Researcher: The target is a transporter from Flexistipes, or perhaps one domain of it, and the binder is a nanobody. Residues are numbered sequentially along each chain.

Target sequence: MPGEKSLEKLLRFMNPSLGENEFIFCSLSGSGLSEYSYLSPEAAVLEEEGISLVISKNKADEHNLKYDTVFKKITLNVHSGLDAVGLTAIVSGKLYKENIPANMTAGFFHDHIFVPAQRAEEAMEALSKIKSEDL

Starting nanobody: QVQLQESGGGLVQPGGSLRLSCAASGFTFSDYILRWYRQAPGEEREFVAFIAPGGSYTNYADSVKGRFTISRDNGKNTLYLQMNSLKPEDTAVYFCVAEAINEPESWGQGTQVTVSS

Backbone model:
């Protein structure tokens, strides 16, 4: 466990922010990511089954792509110099205790969390309540 | 169960035109991404054209841009490929391909196009 002061600084620097945009997750076939550039993907992961994409709901609707769950993105305001190893566990654990589905995505500078859009404010409230005893 | 049947292939002279059709059944056609692929003897399958489910976006291989037009009629559950200014190198079996997100592709059996003087 990081020292209490160190973890307290990580939690303080976390400062989660909720983005306004809505996103969907999908899988599509294809030989390369460039085929889907017209969707302006927020994120992409190559998998054996195809290309997993996170695209804005607006783009999905514009091109009549069907989806089920709509997500919002929460950004954790920590940098790579404050590696979030313990932070990831705390954040995921807190959302798990609230039974909120969460999809974590690591950016170069920040970690991001995609949660169901209708649970987004609830998730933000849960994250604001993380205390040292949640360790 | 997705069913796709291509038609409209045949023999045509260089500079000629053909219109391929792909009749679809067994699924909600308007929900699907549609593509044309082609395969010449001894070669790998080659992407030709793409159309989004609502028809809002199309894309083409560089080799056919300006000559081929993909379109869809969601009321008739039919995909089209209008092929103009045909060249001998367009000779291939042309395949209709359909995909909904989160599902694997479905392929038709293909229709032969031969461009020969």
């Amino acid at each position: 466990m990081p020292g209490e002061k160190s973890l307290e600084k990580l939690l303080r620097f976390m400062n989660p922010s909720l983005g306004e945009n809505e996103f969907i997750f999908c899988s599509l076939s294809g030989s390369g990511l460039s085929e889907y550039s017209y969707l302006s993907p927020e994120a992409a992961v190559l998998e054996e089954e195809g290309i997993s994409l996170v695209i804005s709901k607006n783009k999905a609707d514009e091109h009549n792509l069907k989806y089920d769950t709509v997500f919002k993105k929460i950004t954790l305001n920590v940098h790579s110099g404050l590696d979030a190893v313990g932070l990831t566990a705390i954040v995921s654990g807190k959302l798990y205790k609230e039974n909120i589905p969460a999809n974590m995505t690591a950016g170069f500078f920040h970690d991001h969390i995609f949660v169901p859009a209708q649970r987004a404010e609830e998730a933000m409230e849960a994250l604001s309540k993380i205390k040292s005893e949640d360790l | 169960q997705v069913q796709l049947q291509e038609s409209g292939g045949g023999l045509v002279q260089p500079g000629g035109s053909l219109r391929l059709s792909c009749a679809a059944s067994g699924f909600t056609f308007s929900d699907y991404i549609l593509r044309w692929y082609r395969q010449a003897p001894g070669e790998e399958r080659e992407f030709v054209a793409f159309i989004a489910p609502g028809g809002s976006y199309t894309n083409y291989a560089d080799s056919v841009k300006g000559r081929f037009t993909i379109s869809r009629d969601n009321g008739k559950n039919t995909l089209y490929l209008q092929m103009n200014s045909l060249k001998p190198e367009d000779t291939a079996v042309y395949f209709c391909v359909a995909e909904a997100i989160n599902e694997p592709e479905s392929w038709g059996q293909g229709t032969q196009v031969t461009v020969s003087s």

How does the starting design sit on the target?

Modeller: All three binder loops touch the target in the model. In CDR1, D31 lies against the target's K66, I33 against L28 and L65, and R35 forms a salt bridge with E35 and a hydrogen bond to Y36. In CDR2, F50 and Y57 rest on the target's Y38, P53 covers N64 and L65, and S56 hydrogen-bonds to H63 and to the backbone of E62. In CDR3, E99 and E105 meet S29, I101 sits among C26, L28 and K66, and N102 pairs with S27. The structures, and every verdict that a change raises, lowers or preserves binding, are computed, not measured. Whether any of these designs really binds is unknown.

Researcher: The first round makes four replacements: I to V at position 33 in CDR1, and G to L at 54, S to R at 56 and Y to W at 57 in CDR2. Do they hurt the binder's binding?

Modeller: Yes, the prediction is a large loss, so the starting design remains the running best. I33 covers L28 and L65, S56 bonds to E62 and H63, Y57 rests on Y38 and H63, and G54 only grazes the target. The variant's pose is too uncertain to show what replaces those contacts. Added bulk at 54, 56 and 57 may crowd the surface, but the four changes can't be separated.

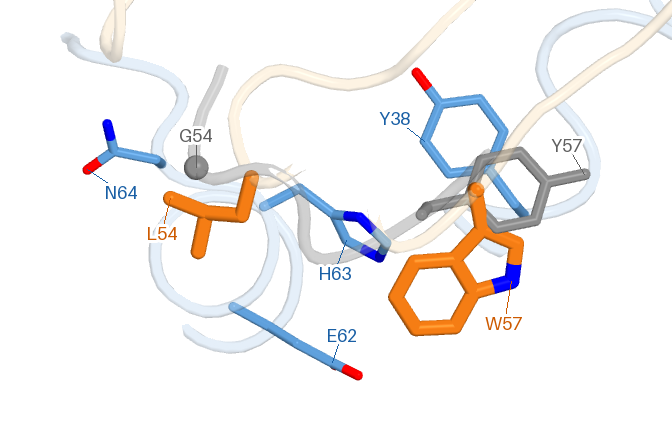
Close-up of G to L at position 54 and Y to W at position 57, with the old side chains in gray, the new ones in orange and the target's Y38, E62, H63 and N64 in blue. In every panel, a dashed line is a polar contact in that particular model; the text goes by what most predictions agree on, which may be fewer bonds.

Researcher: Next come D to S at position 31 in CDR1 and F to L at position 50 in CDR2. If this variant were built, would it beat the running best?

Modeller: Probably not; it is predicted to fall plainly short, and neither replacement is kept. D31 lies against the target's K66, and F50 against Y38. Serine gives up a negative charge near a lysine, and leucine gives up an aromatic ring near a tyrosine. Either could plausibly cost binding, but the model gives no dependable view of the new contacts.

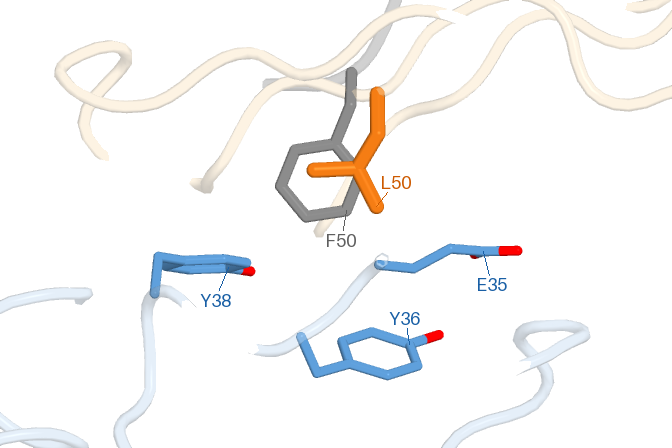
Close-up of F to L at position 50, near the target's E35, Y36 and Y38.

Researcher: Take D to S at position 31 alone. Does the variant lose or gain affinity relative to the running best?

Modeller: It loses affinity, by prediction, and again plainly; D31 stays. This isolates the position: in the starting background, serine is the poorer choice beside the target's K66. The likely reason is the lost attraction between opposite charges, though the variant's own pose is not reliable enough to confirm it.

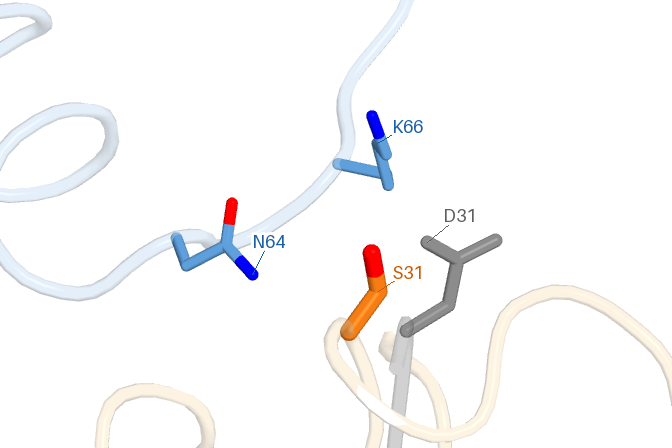
Close-up of D to S at position 31, near the target's N64 and K66.

Researcher: This round has S to D at position 56 and Y to A at 57 in CDR2, with E to Q at 99 and N to I at 102 in CDR3. Do these replacements hurt binding?

Modeller: Yes, badly, according to the prediction, and the running best is unchanged. Y57 loses its ring, and N102 loses the polar side chain that bonds to the backbone of the target's S27. E99 bonds to S29, and S56 to E62 and H63. No trustworthy pose shows what the new residues do. Losing so much polar and aromatic contact at once could explain the drop, without saying which change matters most.

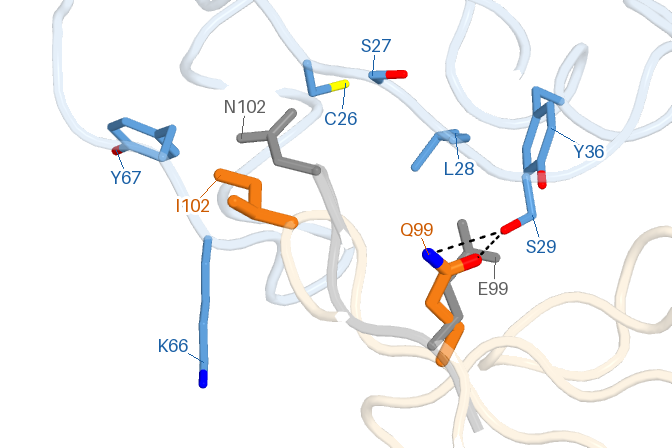
Close-up of E to Q at position 99 and N to I at position 102, with the target's C26, S27, L28, S29, Y36, K66 and Y67.

Researcher: Now I to P at position 33, S to D at 56, I to L at 101 and N to V at 102. Would that variant beat the running best at binding the target?

Modeller: Probably not; it is expected to fall far short, so none of the four is carried forward. I33 and I101 both cover the target's L28, while S56 and N102 supply hydrogen bonds. Valine can't make the side-chain bond that N102 makes to S27, which may contribute. The rest stays tangled, since the variant's contacts can't be read with confidence.

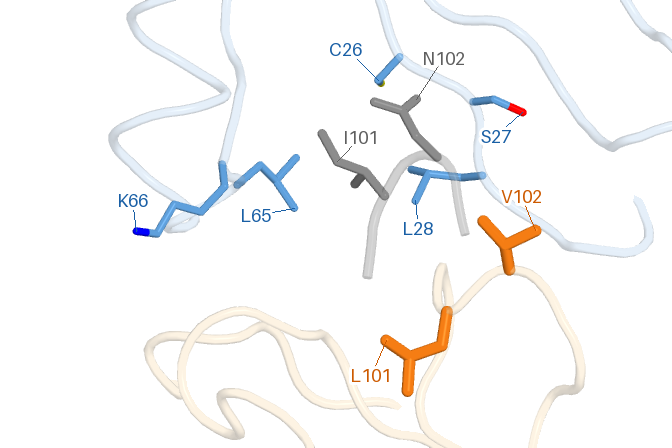
Close-up of I to L at position 101 and N to V at position 102, laid onto the earlier design's pose, with the target's C26, S27, L28, L65 and K66.

Researcher: The next set is S to D at position 30, D to S at 31, F to L at 50 and G to T at 54. Relative to the running best, is affinity lost or gained?

Modeller: It is gained, by prediction, and plainly, so all four replacements are carried forward. D30 now bonds to the target's N64 through both backbone and side chain, where S30 had no steady contact. S31 still touches K66, and T54 rests on H63, which G54 only grazed. L50 gives up Y38 for a light touch on E35, while A52 picks up Y38.

Since serine at 31 loses ground both alone and with leucine at 50, the gain seems to need aspartate at 30, threonine at 54 or both. Which one is not resolved.

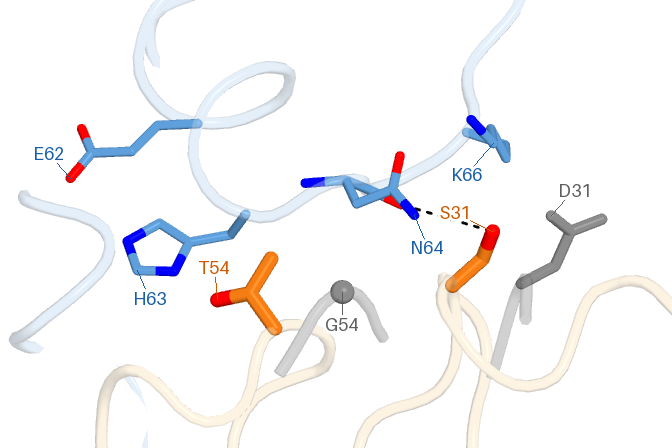
Close-up of D to S at position 31 and G to T at position 54, with the target's E62, H63, N64 and K66.

Researcher: Two CDR3 replacements follow: I to P at position 101 and E to L at position 105. Do they hurt binding?

Modeller: No, they help, and the predicted gain is large; both join the running best. P101 keeps C26, L28 and L65 of the target but lets go of K66 and Y67. L105 still lies on S29, now without a charge. Proline's stiffness may steady the loop, and leucine may suit the spot better than an acid, but the two effects are not separated.

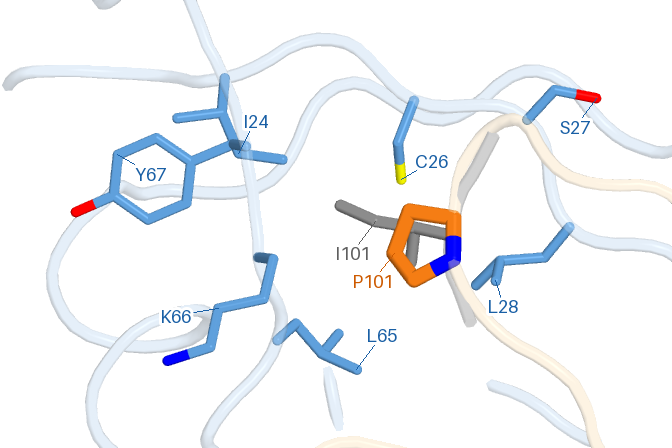
Close-up of I to P at position 101, with the target's I24, C26, S27, L28, L65, K66 and Y67.

Researcher: Position 105 changes again, from L to F. Would this variant, if built, beat the running best?

Modeller: Most likely, yes; the predicted improvement is plain, and F105 is carried forward. Both side chains rest on the target's S29, so the contact list hardly distinguishes them. The larger aromatic ring may simply cover more of the surface there.

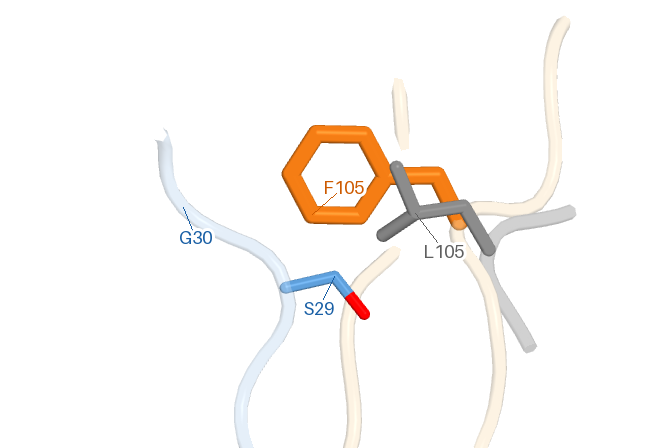
Close-up of L to F at position 105, near the target's S29 and G30.

Researcher: What about F to T at position 105: a loss or a gain in affinity?

Modeller: A loss, and a large one by prediction, so F105 stays. T105 makes a hydrogen bond to the target's S29, yet that doesn't make up for the missing ring. The likely lesson is that broad, greasy cover is worth more here than one polar contact. Nearby, I33 also leaves L65 for Y36, and L50 loses E35.

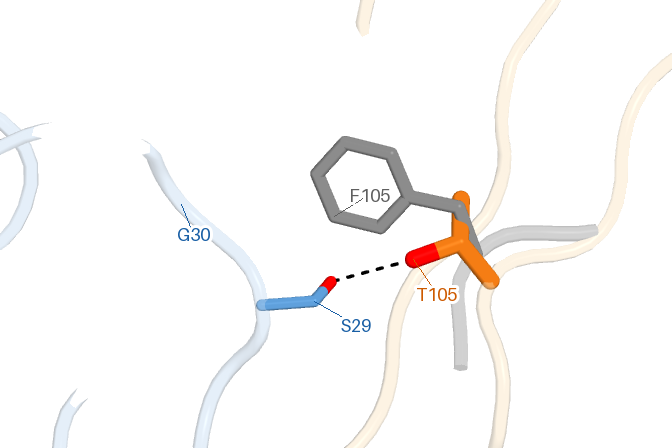
Close-up of F to T at position 105, near the target's S29 and G30.

Researcher: Then N to G at position 59, in CDR2. Does it hurt the binder's binding?

Modeller: No, predicted binding is essentially unchanged, and the running best keeps N59. That side chain only brushes the target's S34 and E35, and glycine makes no steady contact. With so little at stake, removing it probably costs little.

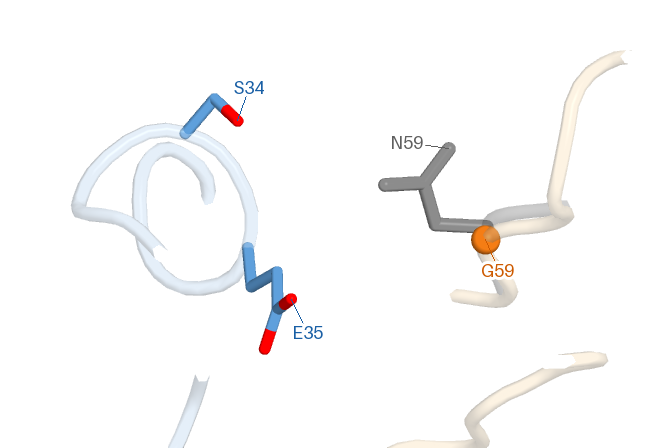
Close-up of N to G at position 59, near the target's S34 and E35.

Researcher: Four replacements come together: D to N at position 30, T to S at 54, N to L at 59 and E to F at 99. Would they beat the running best?

Modeller: Probably not; the variant is predicted to fall far short, and nothing is kept. F99 still touches L28, S29 and Y36 of the target, but it can't make the hydrogen bonds E99 makes to Y36 and the backbone of S29. That is a plausible cause, not an isolated one. N30 also loses its bond to N64, while S54 still rests on H63 and L59 gains contact with E35.

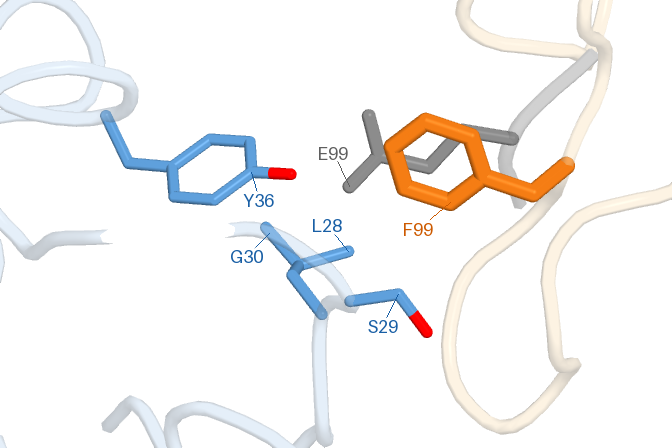
Close-up of E to F at position 99, with the target's L28, S29, G30 and Y36.

Researcher: For Y to V at position 57 in CDR2 with E to T at position 103 in CDR3, is affinity lost or gained?

Modeller: It is lost, heavily, by prediction; Y57 and E103 remain. V57 still touches the target's Y38, but it is smaller and has no ring, and neighboring S56 loses its bond to H63. Position 103 barely meets S29 with either residue. Suspicion therefore falls on 57, though the pair isn't split.

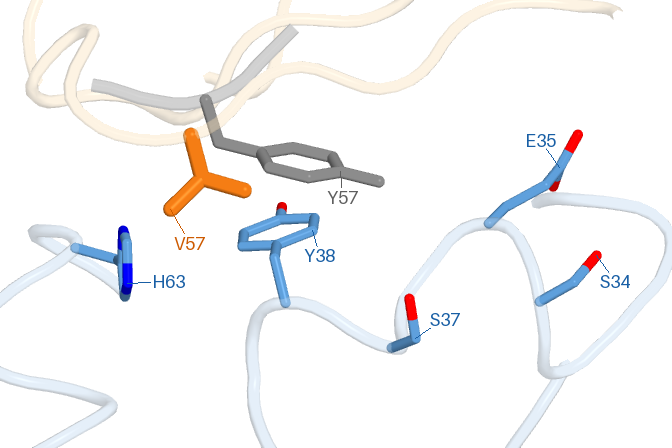
Close-up of Y to V at position 57, with the target's S34, E35, S37, Y38 and H63.

Researcher: Now D to S at position 30 by itself. Does that hurt binding?

Modeller: No, the prediction is essentially level, so D30 is retained. In the running best, the bond from position 30 to the target's N64 comes from the binder's backbone, and serine keeps it. That probably explains why the side chain matters so little here.

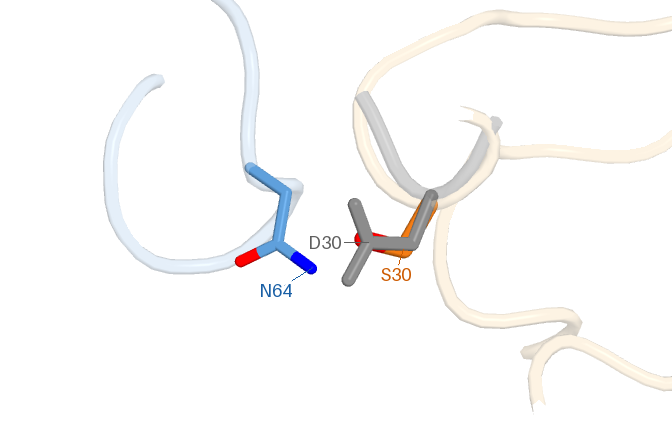
Close-up of D to S at position 30, near the target's N64.

Researcher: E to Q at position 99 is also tried alone. Would it outdo the running best?

Modeller: Probably not; it is predicted to fall far short, and E99 stays. Glutamine is nearly the same size but uncharged, and it only grazes L28, S29 and Y36, without the hydrogen bonds to Y36 and the backbone of S29. The negative charge therefore seems to matter, not just the shape.

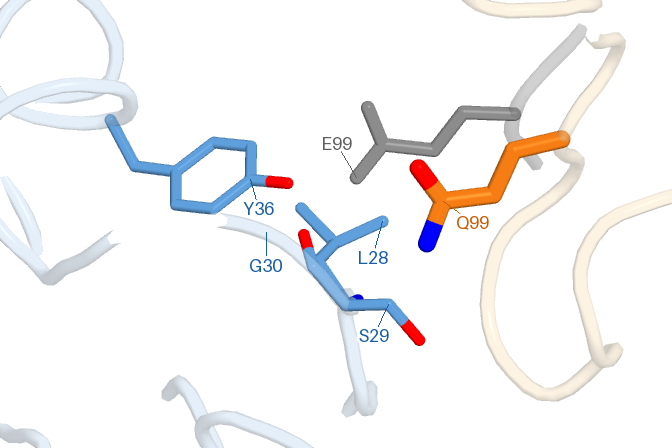
Close-up of E to Q at position 99, with the target's L28, S29, G30 and Y36.

Researcher: And R to I at position 35, in CDR1: does affinity fall or rise?

Modeller: It falls, with a large predicted loss, so R35 stays. The binder's R35 pairs with the target's E35 and bonds to Y36; I35 makes no steady contact. Isoleucine has neither charge nor hydrogen-bonding groups in its side chain, so it probably leaves that acid unanswered.

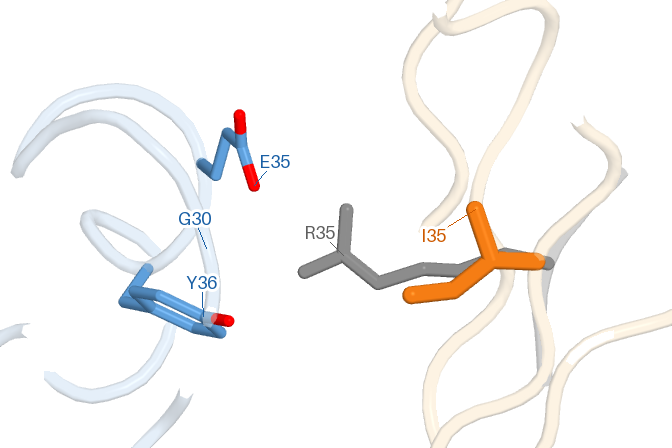
Close-up of R to I at position 35, with the target's G30, E35 and Y36.

Researcher: Last for position 99, E to D. Does the shorter acid hurt binding?

Modeller: Yes, plainly, by prediction, though less severely than glutamine does. E99 remains. D99 keeps the charge and the hydrogen bond to the target's Y36, but loses the bond to the backbone of S29 and the contact with L28. Its shorter side chain probably can't serve both sides at once.

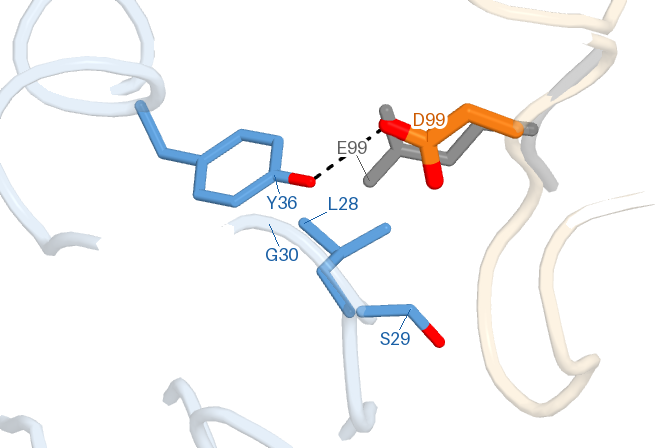
Close-up of E to D at position 99, with the target's L28, S29, G30 and Y36.

Researcher: Which design stands as the overall best?

Modeller: The one reached with F at position 105. It carries D30, S31, L50, T54, P101 and F105, and is predicted to bind far better than the start, with a confident modelled interface.

Best design: QVQLQESGGGLVQPGGSLRLSCAASGFTFDSYILRWYRQAPGEEREFVALIAPTGSYTNYADSVKGRFTISRDNGKNTLYLQMNSLKPEDTAVYFCVAEAPNEPFSWGQGTQVTVSS

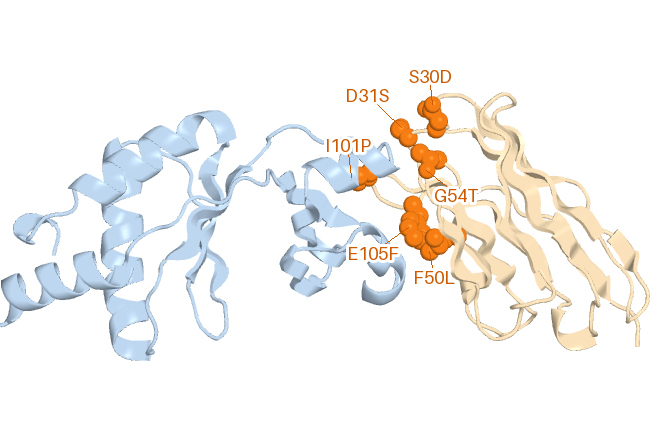
The whole final complex, with the target in pale blue, the binder in pale orange and the side chains that differ from the start as orange spheres.

Researcher: So what does this target want from a binder?

Modeller: The predictions most clearly favor two charged anchors. Position 35 wants a positive, hydrogen-bonding side chain for the target's E35 and Y36; the greasy replacement fails. Position 99 wants glutamate, with both its charge and its length, to reach Y36 and the backbone of S29.

Position 105 favors a large aromatic side chain over S29: phenylalanine outdoes leucine and threonine. Proline at 101 fits beside C26, L28 and L65, but its benefit was only seen together with the loss of the acid at 105.

Other advice is more tentative. Keep Y57 against Y38, S56 near H63 and N102 on S27, since every set that alters them does much worse, though always alongside other changes. Threonine at 54 and leucine at 50 belong to a successful set, without proof of their separate worth. Serine at 31 depends on its surroundings: it hurts in the starting design, yet sits within the best one.

Positions 30 and 59 tolerate small side chains, so they offer room for change but little expected gain. Above all, avoid removing charge at 35 or 99, or trading the ring at 105 for a small polar group.